# A nanobody against cyanophage Pam3 gp18

The target is the cyanophage baseplate Pam3 plug gp18 domain-containing protein: MTIEEIPLTADNQQFSITLAGTTWQVRILWRGSCWVMDLQDERGEALVSGLPLVTGVDLLAQYAWLQPGIKLIVVCDANGQDYPTQTDLGSSSHLVVITE

Our starting nanobody, numbered sequentially along its chain, is: QLQLQESGPGLVKPSETLSLTCTVSGGSVSAPAVIWGWIRQPPGKGLEWIGHIFNNKYTLYEPSLENRVTISVDTSKNQFSLKLSSVTAADTAVYYCARYDLRESSEHRGQGTLVTVSS

All structures and binding outcomes here are computed predictions, and none has been checked by experiment.

## CDR2 beside the target's loop and strand

We begin with L60F, in the binder's CDR2, and it ranks far worse than the starting design. Leucine rests against D58 in a target loop, whereas with phenylalanine the nanobody cannot be placed reliably. Both side chains are hydrophobic, so the trouble may be the ring's size and rigidity.

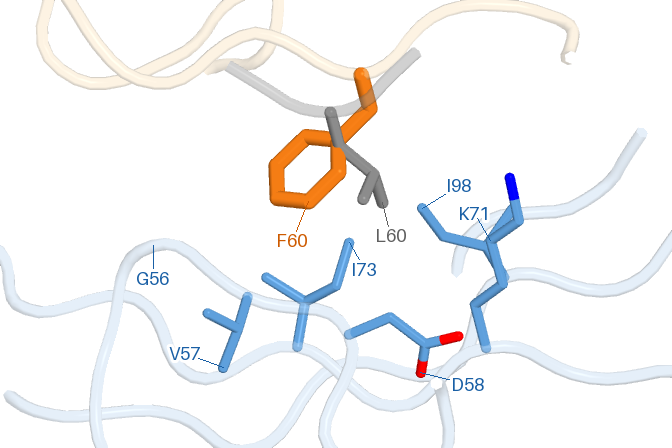
L60F, with the old side chain gray, the new one orange, and target residues including V57, D58 and K71 blue. Here and below, any dashes link polar atoms that lie close in one sampled model; the text counts only contacts that most of the models share.

Pairing L60F with another CDR2 mutation, F54Y, is also predicted to be severely damaging. The binder's F54 lies against target I73 and V75, a hydrophobic stretch of strand. The variant has no dependable binding arrangement, but L60F does that alone, so we cannot judge tyrosine here. The starting design remains the incumbent, our best so far.

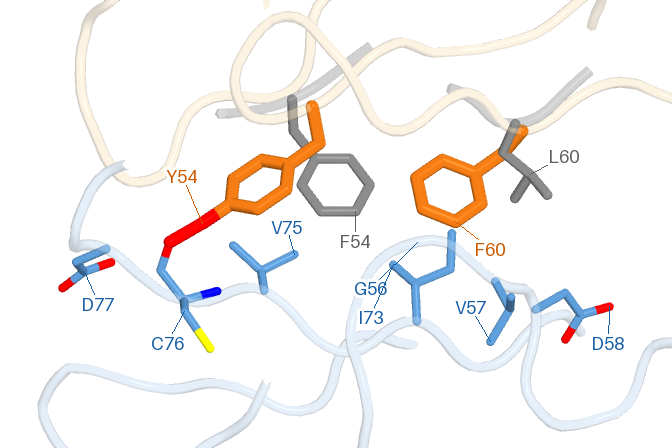
F54Y and L60F near target D58, I73 and V75.

## CDR3 and CDR1 over the strands

Now take L102I with E107Q, both in CDR3. This design ranks better and becomes the incumbent. Isoleucine keeps leucine's contacts with target V75 and V96 and adds E5 and H94. Q107 grazes target M1, where glutamate had no lasting partner, while the binder's H52 loses its M1 contact. Branching closer to the backbone may suit these strands, but removing a negative charge could also matter, and we cannot divide the credit.

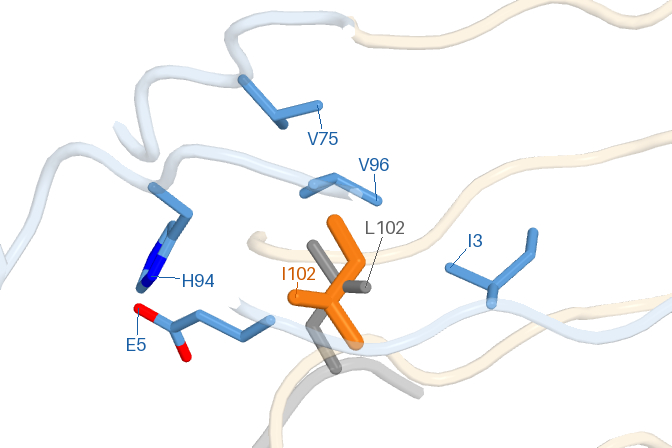
L102I among target I3, E5, V75, H94 and V96.

Combining I35V in CDR1 with I102E in CDR3 ranks far worse. In the incumbent, I35 meets target I3, and I102 covers the patch around V75 and V96. The variant finds no convincing placement. Putting a carboxylate against valines and beside the acidic E5 is plausibly costly, though shortening residue 35 may contribute.

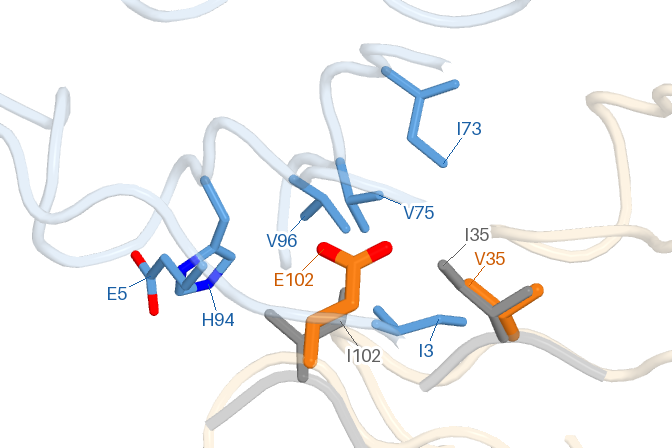
I102E and I35V, with the variant laid onto the earlier design's pose, near target I3, E5, V75 and V96.

## Positions 60, 105 and 54

L60F returns, now on the incumbent carrying I102 and Q107, and is predicted to be strongly damaging. Leucine here touches target V57 as well as D58, and replacing it again leaves the complex uncertain. The CDR3 changes do not compensate.

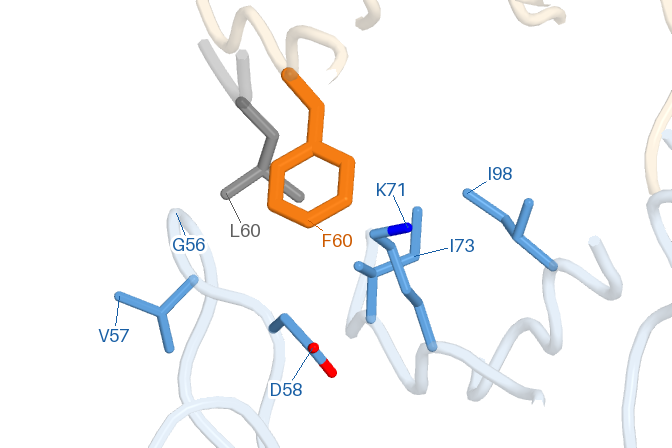
L60F beside target G56, V57, D58 and K71.

S105G, in CDR3, is predicted to be tolerated, ranking about level with the incumbent, which stays. Serine only brushes target I3, and glycine makes no persistent contact, so there seems to be little to lose.

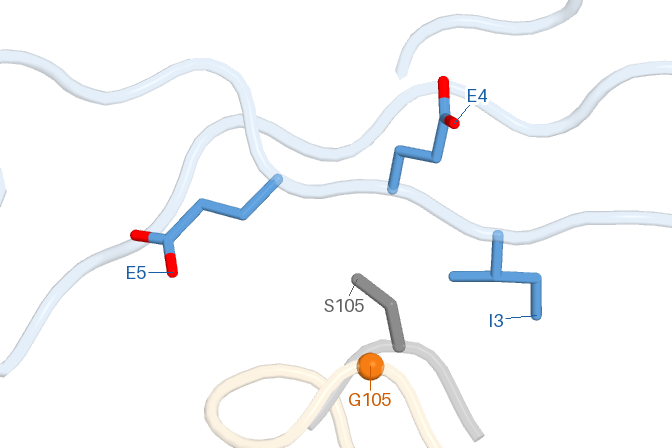
S105G near target I3, E4 and E5.

Next come F54W in CDR2 and S105I in CDR3. The pair is predicted to be advantageous, and both carry forward. Tryptophan retains the contacts with target I73 and V75, reaches G56, and hydrogen-bonds to T55 and the backbone of V74. Its indole offers a broader surface than phenylalanine, plus an NH donor. Since I105 has no stable partner, W54 is the likelier source of the gain, although no design isolates it.

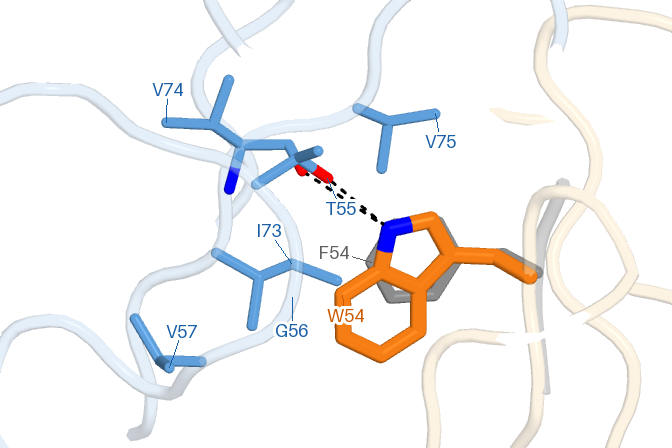
F54W with target T55, G56, I73, V74 and V75.

With W54 in place, L60F ranks far worse than the new incumbent. Leucine's contact with target D58 gives way to an unresolved binding mode, so changing the ring at 54 does not rescue a ring at 60.

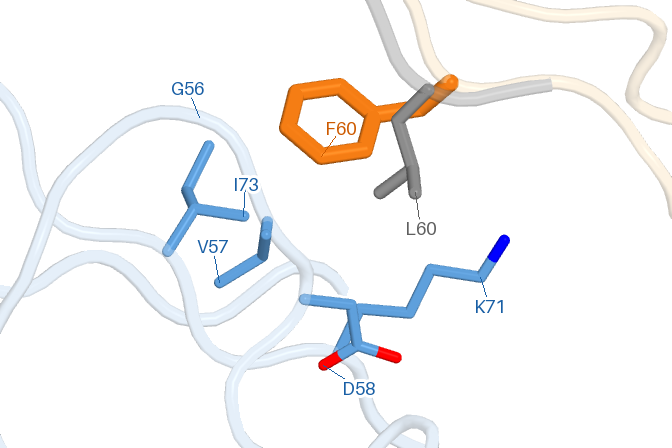
L60F near target D58, K71 and I73.

What about W54Y alone? It is predicted to be highly damaging. Tryptophan spans the target's T55–G56 loop and I73–V75 strand, while tyrosine yields no trustworthy complex. Smaller size is an incomplete explanation, because phenylalanine sat here in earlier incumbents. Perhaps tyrosine's hydroxyl is poorly placed for this partly hydrophobic site.

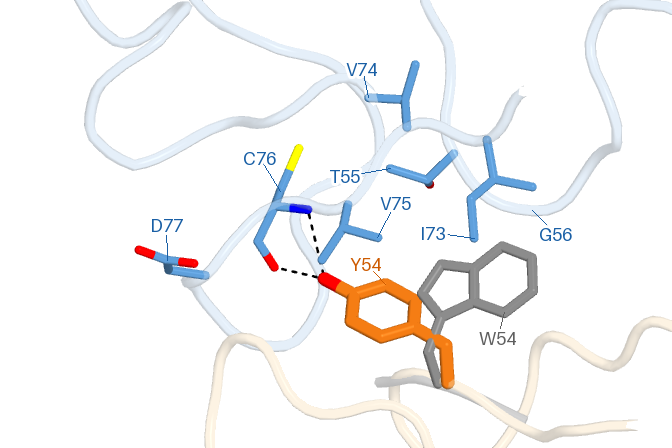
W54Y beside target T55, G56 and I73 through D77.

## CDR1 at target D77

A33R, in CDR1, ranks better and gives us a new incumbent. Alanine only skims target V75, D77 and H94. Arginine is long enough to lie against D77 and H94, and its positive charge makes a salt bridge with D77.

Notice that CDR3 responds too. The binder's R103 switches its salt bridge from target D77 to E5, while I102 gives up target V75 and gains a backbone-to-backbone hydrogen bond with E5. The benefit may come from each of these acidic residues now having its own arginine.

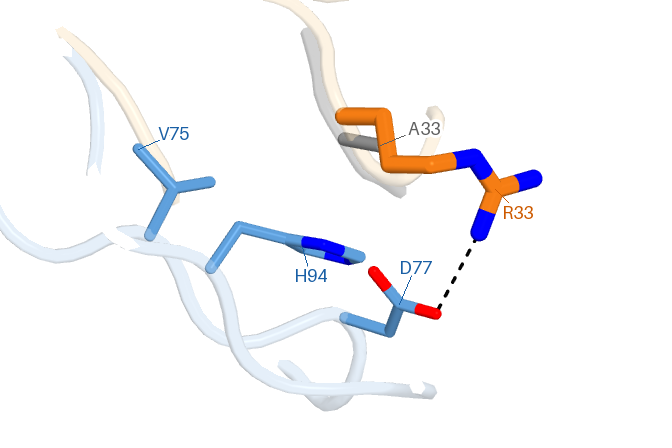
A33R with target V75, D77 and H94.

## CDR2 around target T55 and G56

Two CDR2 mutations together, W54Y and Y58Q, rank far worse. This time we have a modeled interface to inspect. Y54 keeps target V75 and hydrogen-bonds to D77, but loses tryptophan's links to T55, G56, I73 and V74. At 58, tyrosine lay against target T55 and G56 and hydrogen-bonded to D82, whereas glutamine touches C76 and bonds to its backbone.

Elsewhere, the binder's N55 gains contacts with target D77, and L60 with V57, while P32 loses D77 and H52 loses M1 and I98. The new hydrogen bonds apparently cannot make up for letting go of the T55–G56 loop and these other partners.

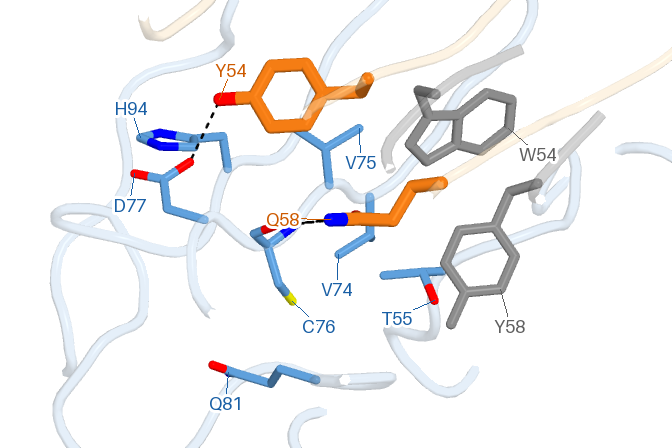
W54Y and Y58Q near target T55, V75, C76 and D77.

On the incumbent with R33, L60F is again predicted to be severely damaging. Leucine now sits against target D58 and K71, and the phenylalanine variant has no credible docking arrangement. That is consistent with a site of limited room.

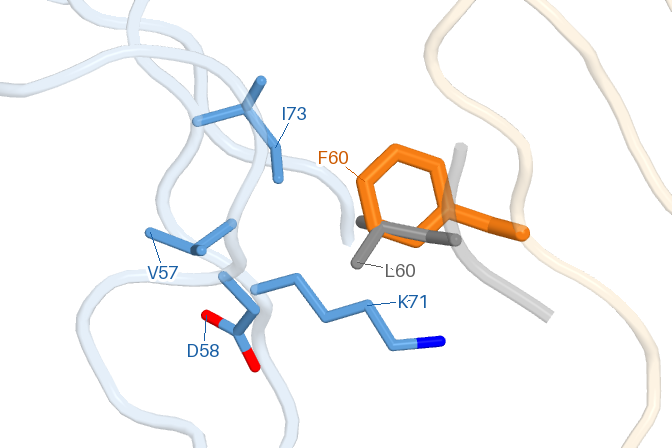
L60F among target V57, D58, K71 and I73.

Y58Q together with L60F likewise ranks far worse. Both original side chains contact the target's T55–D58 loop, and without them the nanobody's position is uncertain. L60F could account for this by itself.

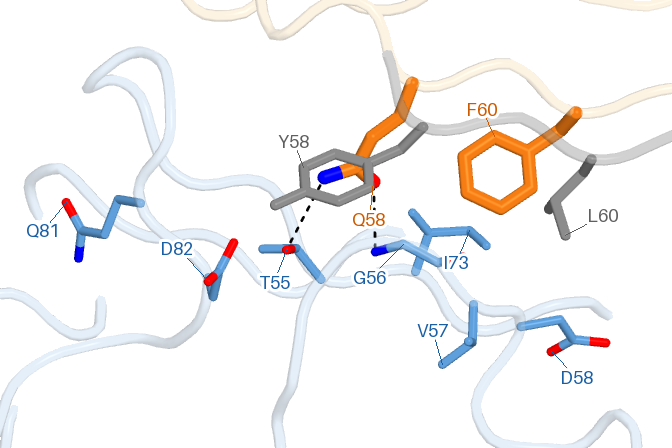
Y58Q and L60F near target T55, G56, D58 and D82.

The combination of W54Y and L60F is predicted to be very damaging. It replaces the binder's partners for target I73–V75 and for D58 and K71, and no reliable contacts emerge. Each mutation fares badly alone, and neither offsets the other.

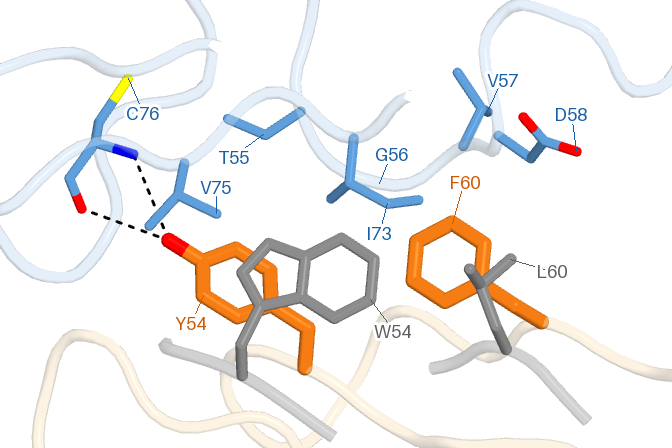
W54Y and L60F with target T55, D58, I73 and V75.

Y58Q by itself ranks worse, though less drastically. Glutamine preserves the contacts with target T55 and G56 and the hydrogen bond to D82, and even adds a bond to the G56 backbone. The contacts therefore do not explain the decline. Possibly a flat, rigid ring covers this loop better than a flexible amide does.

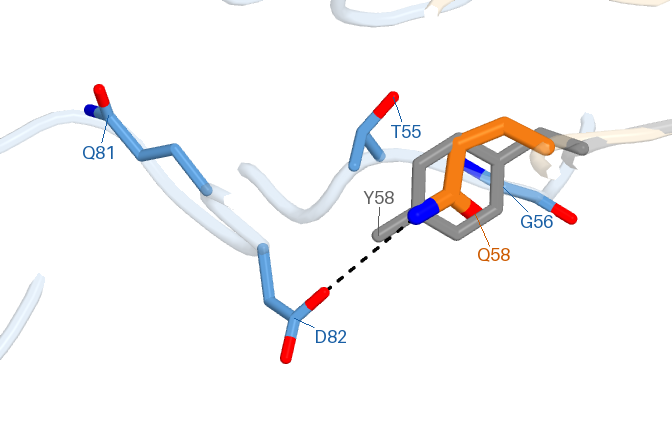
Y58Q beside target T55, G56, Q81 and D82.

R33S in CDR1, combined with W54Y in CDR2, ranks far worse. Serine cannot reproduce arginine's salt bridge with target D77, tyrosine replaces the indole that spans loop and strand, and the complex is left poorly defined. Because W54Y is so damaging alone, serine's own cost remains unknown.

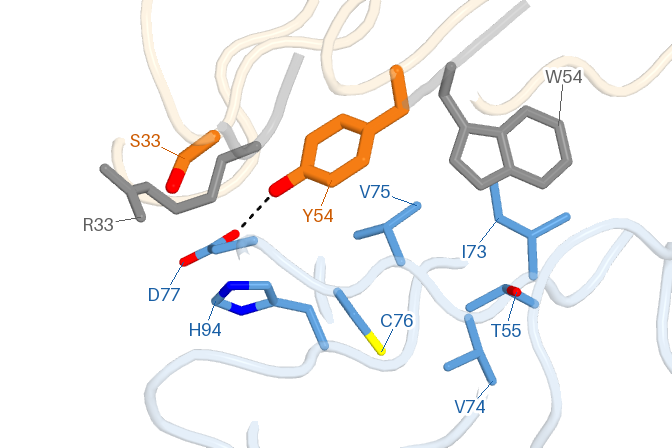
R33S and W54Y near target T55, V75, D77 and H94.

## The whole interface

The best design overall carries A33R, F54W, L102I, S105I and E107Q. It ranks far better than the start, and its interface is predicted with confidence.

Its sequence is: QLQLQESGPGLVKPSETLSLTCTVSGGSVSAPRVIWGWIRQPPGKGLEWIGHIWNNKYTLYEPSLENRVTISVDTSKNQFSLKLSSVTAADTAVYYCARYDIREISQHRGQGTLVTVSS

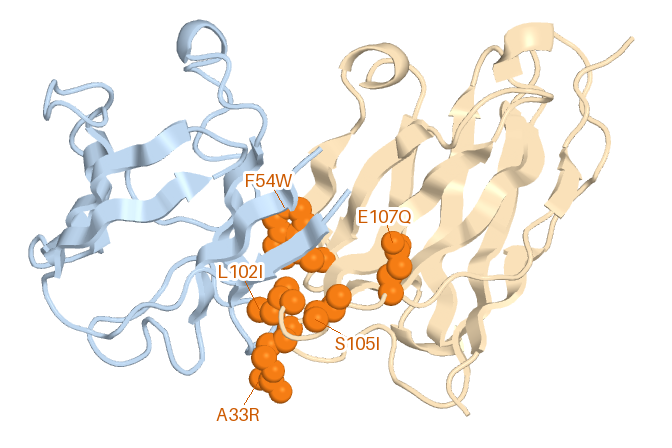
The final complex, with the target pale blue, the binder pale orange, and side chains that differ from the start as orange spheres.

So what does this target want? In the binder's CDR2, the predictions favor tryptophan at 54 to join hydrophobic contact with hydrogen bonding, tyrosine at 58 over target T55 and G56, and leucine at 60 beside target D58 and K71. They favor arginine at 33 for target D77, with the binder's R103 serving E5, and a branched hydrophobic residue at 102 against target H94 and V96. Position 105 appears permissive.

The binder's I35, W49, H52 and Y100 cover a largely hydrophobic surface that includes target M1 and I3, while S30, P32 and N55 engage the target's C76–N79 stretch, though none of these is tested individually.

The predictions argue against phenylalanine at 60, tyrosine at 54 and, less strongly, glutamine at 58. An acidic residue at 102 is also suspect, although it appears only alongside I35V. Above all, they favor keeping the close fit of CDR2, for which an extra hydrogen bond seems a poor substitute.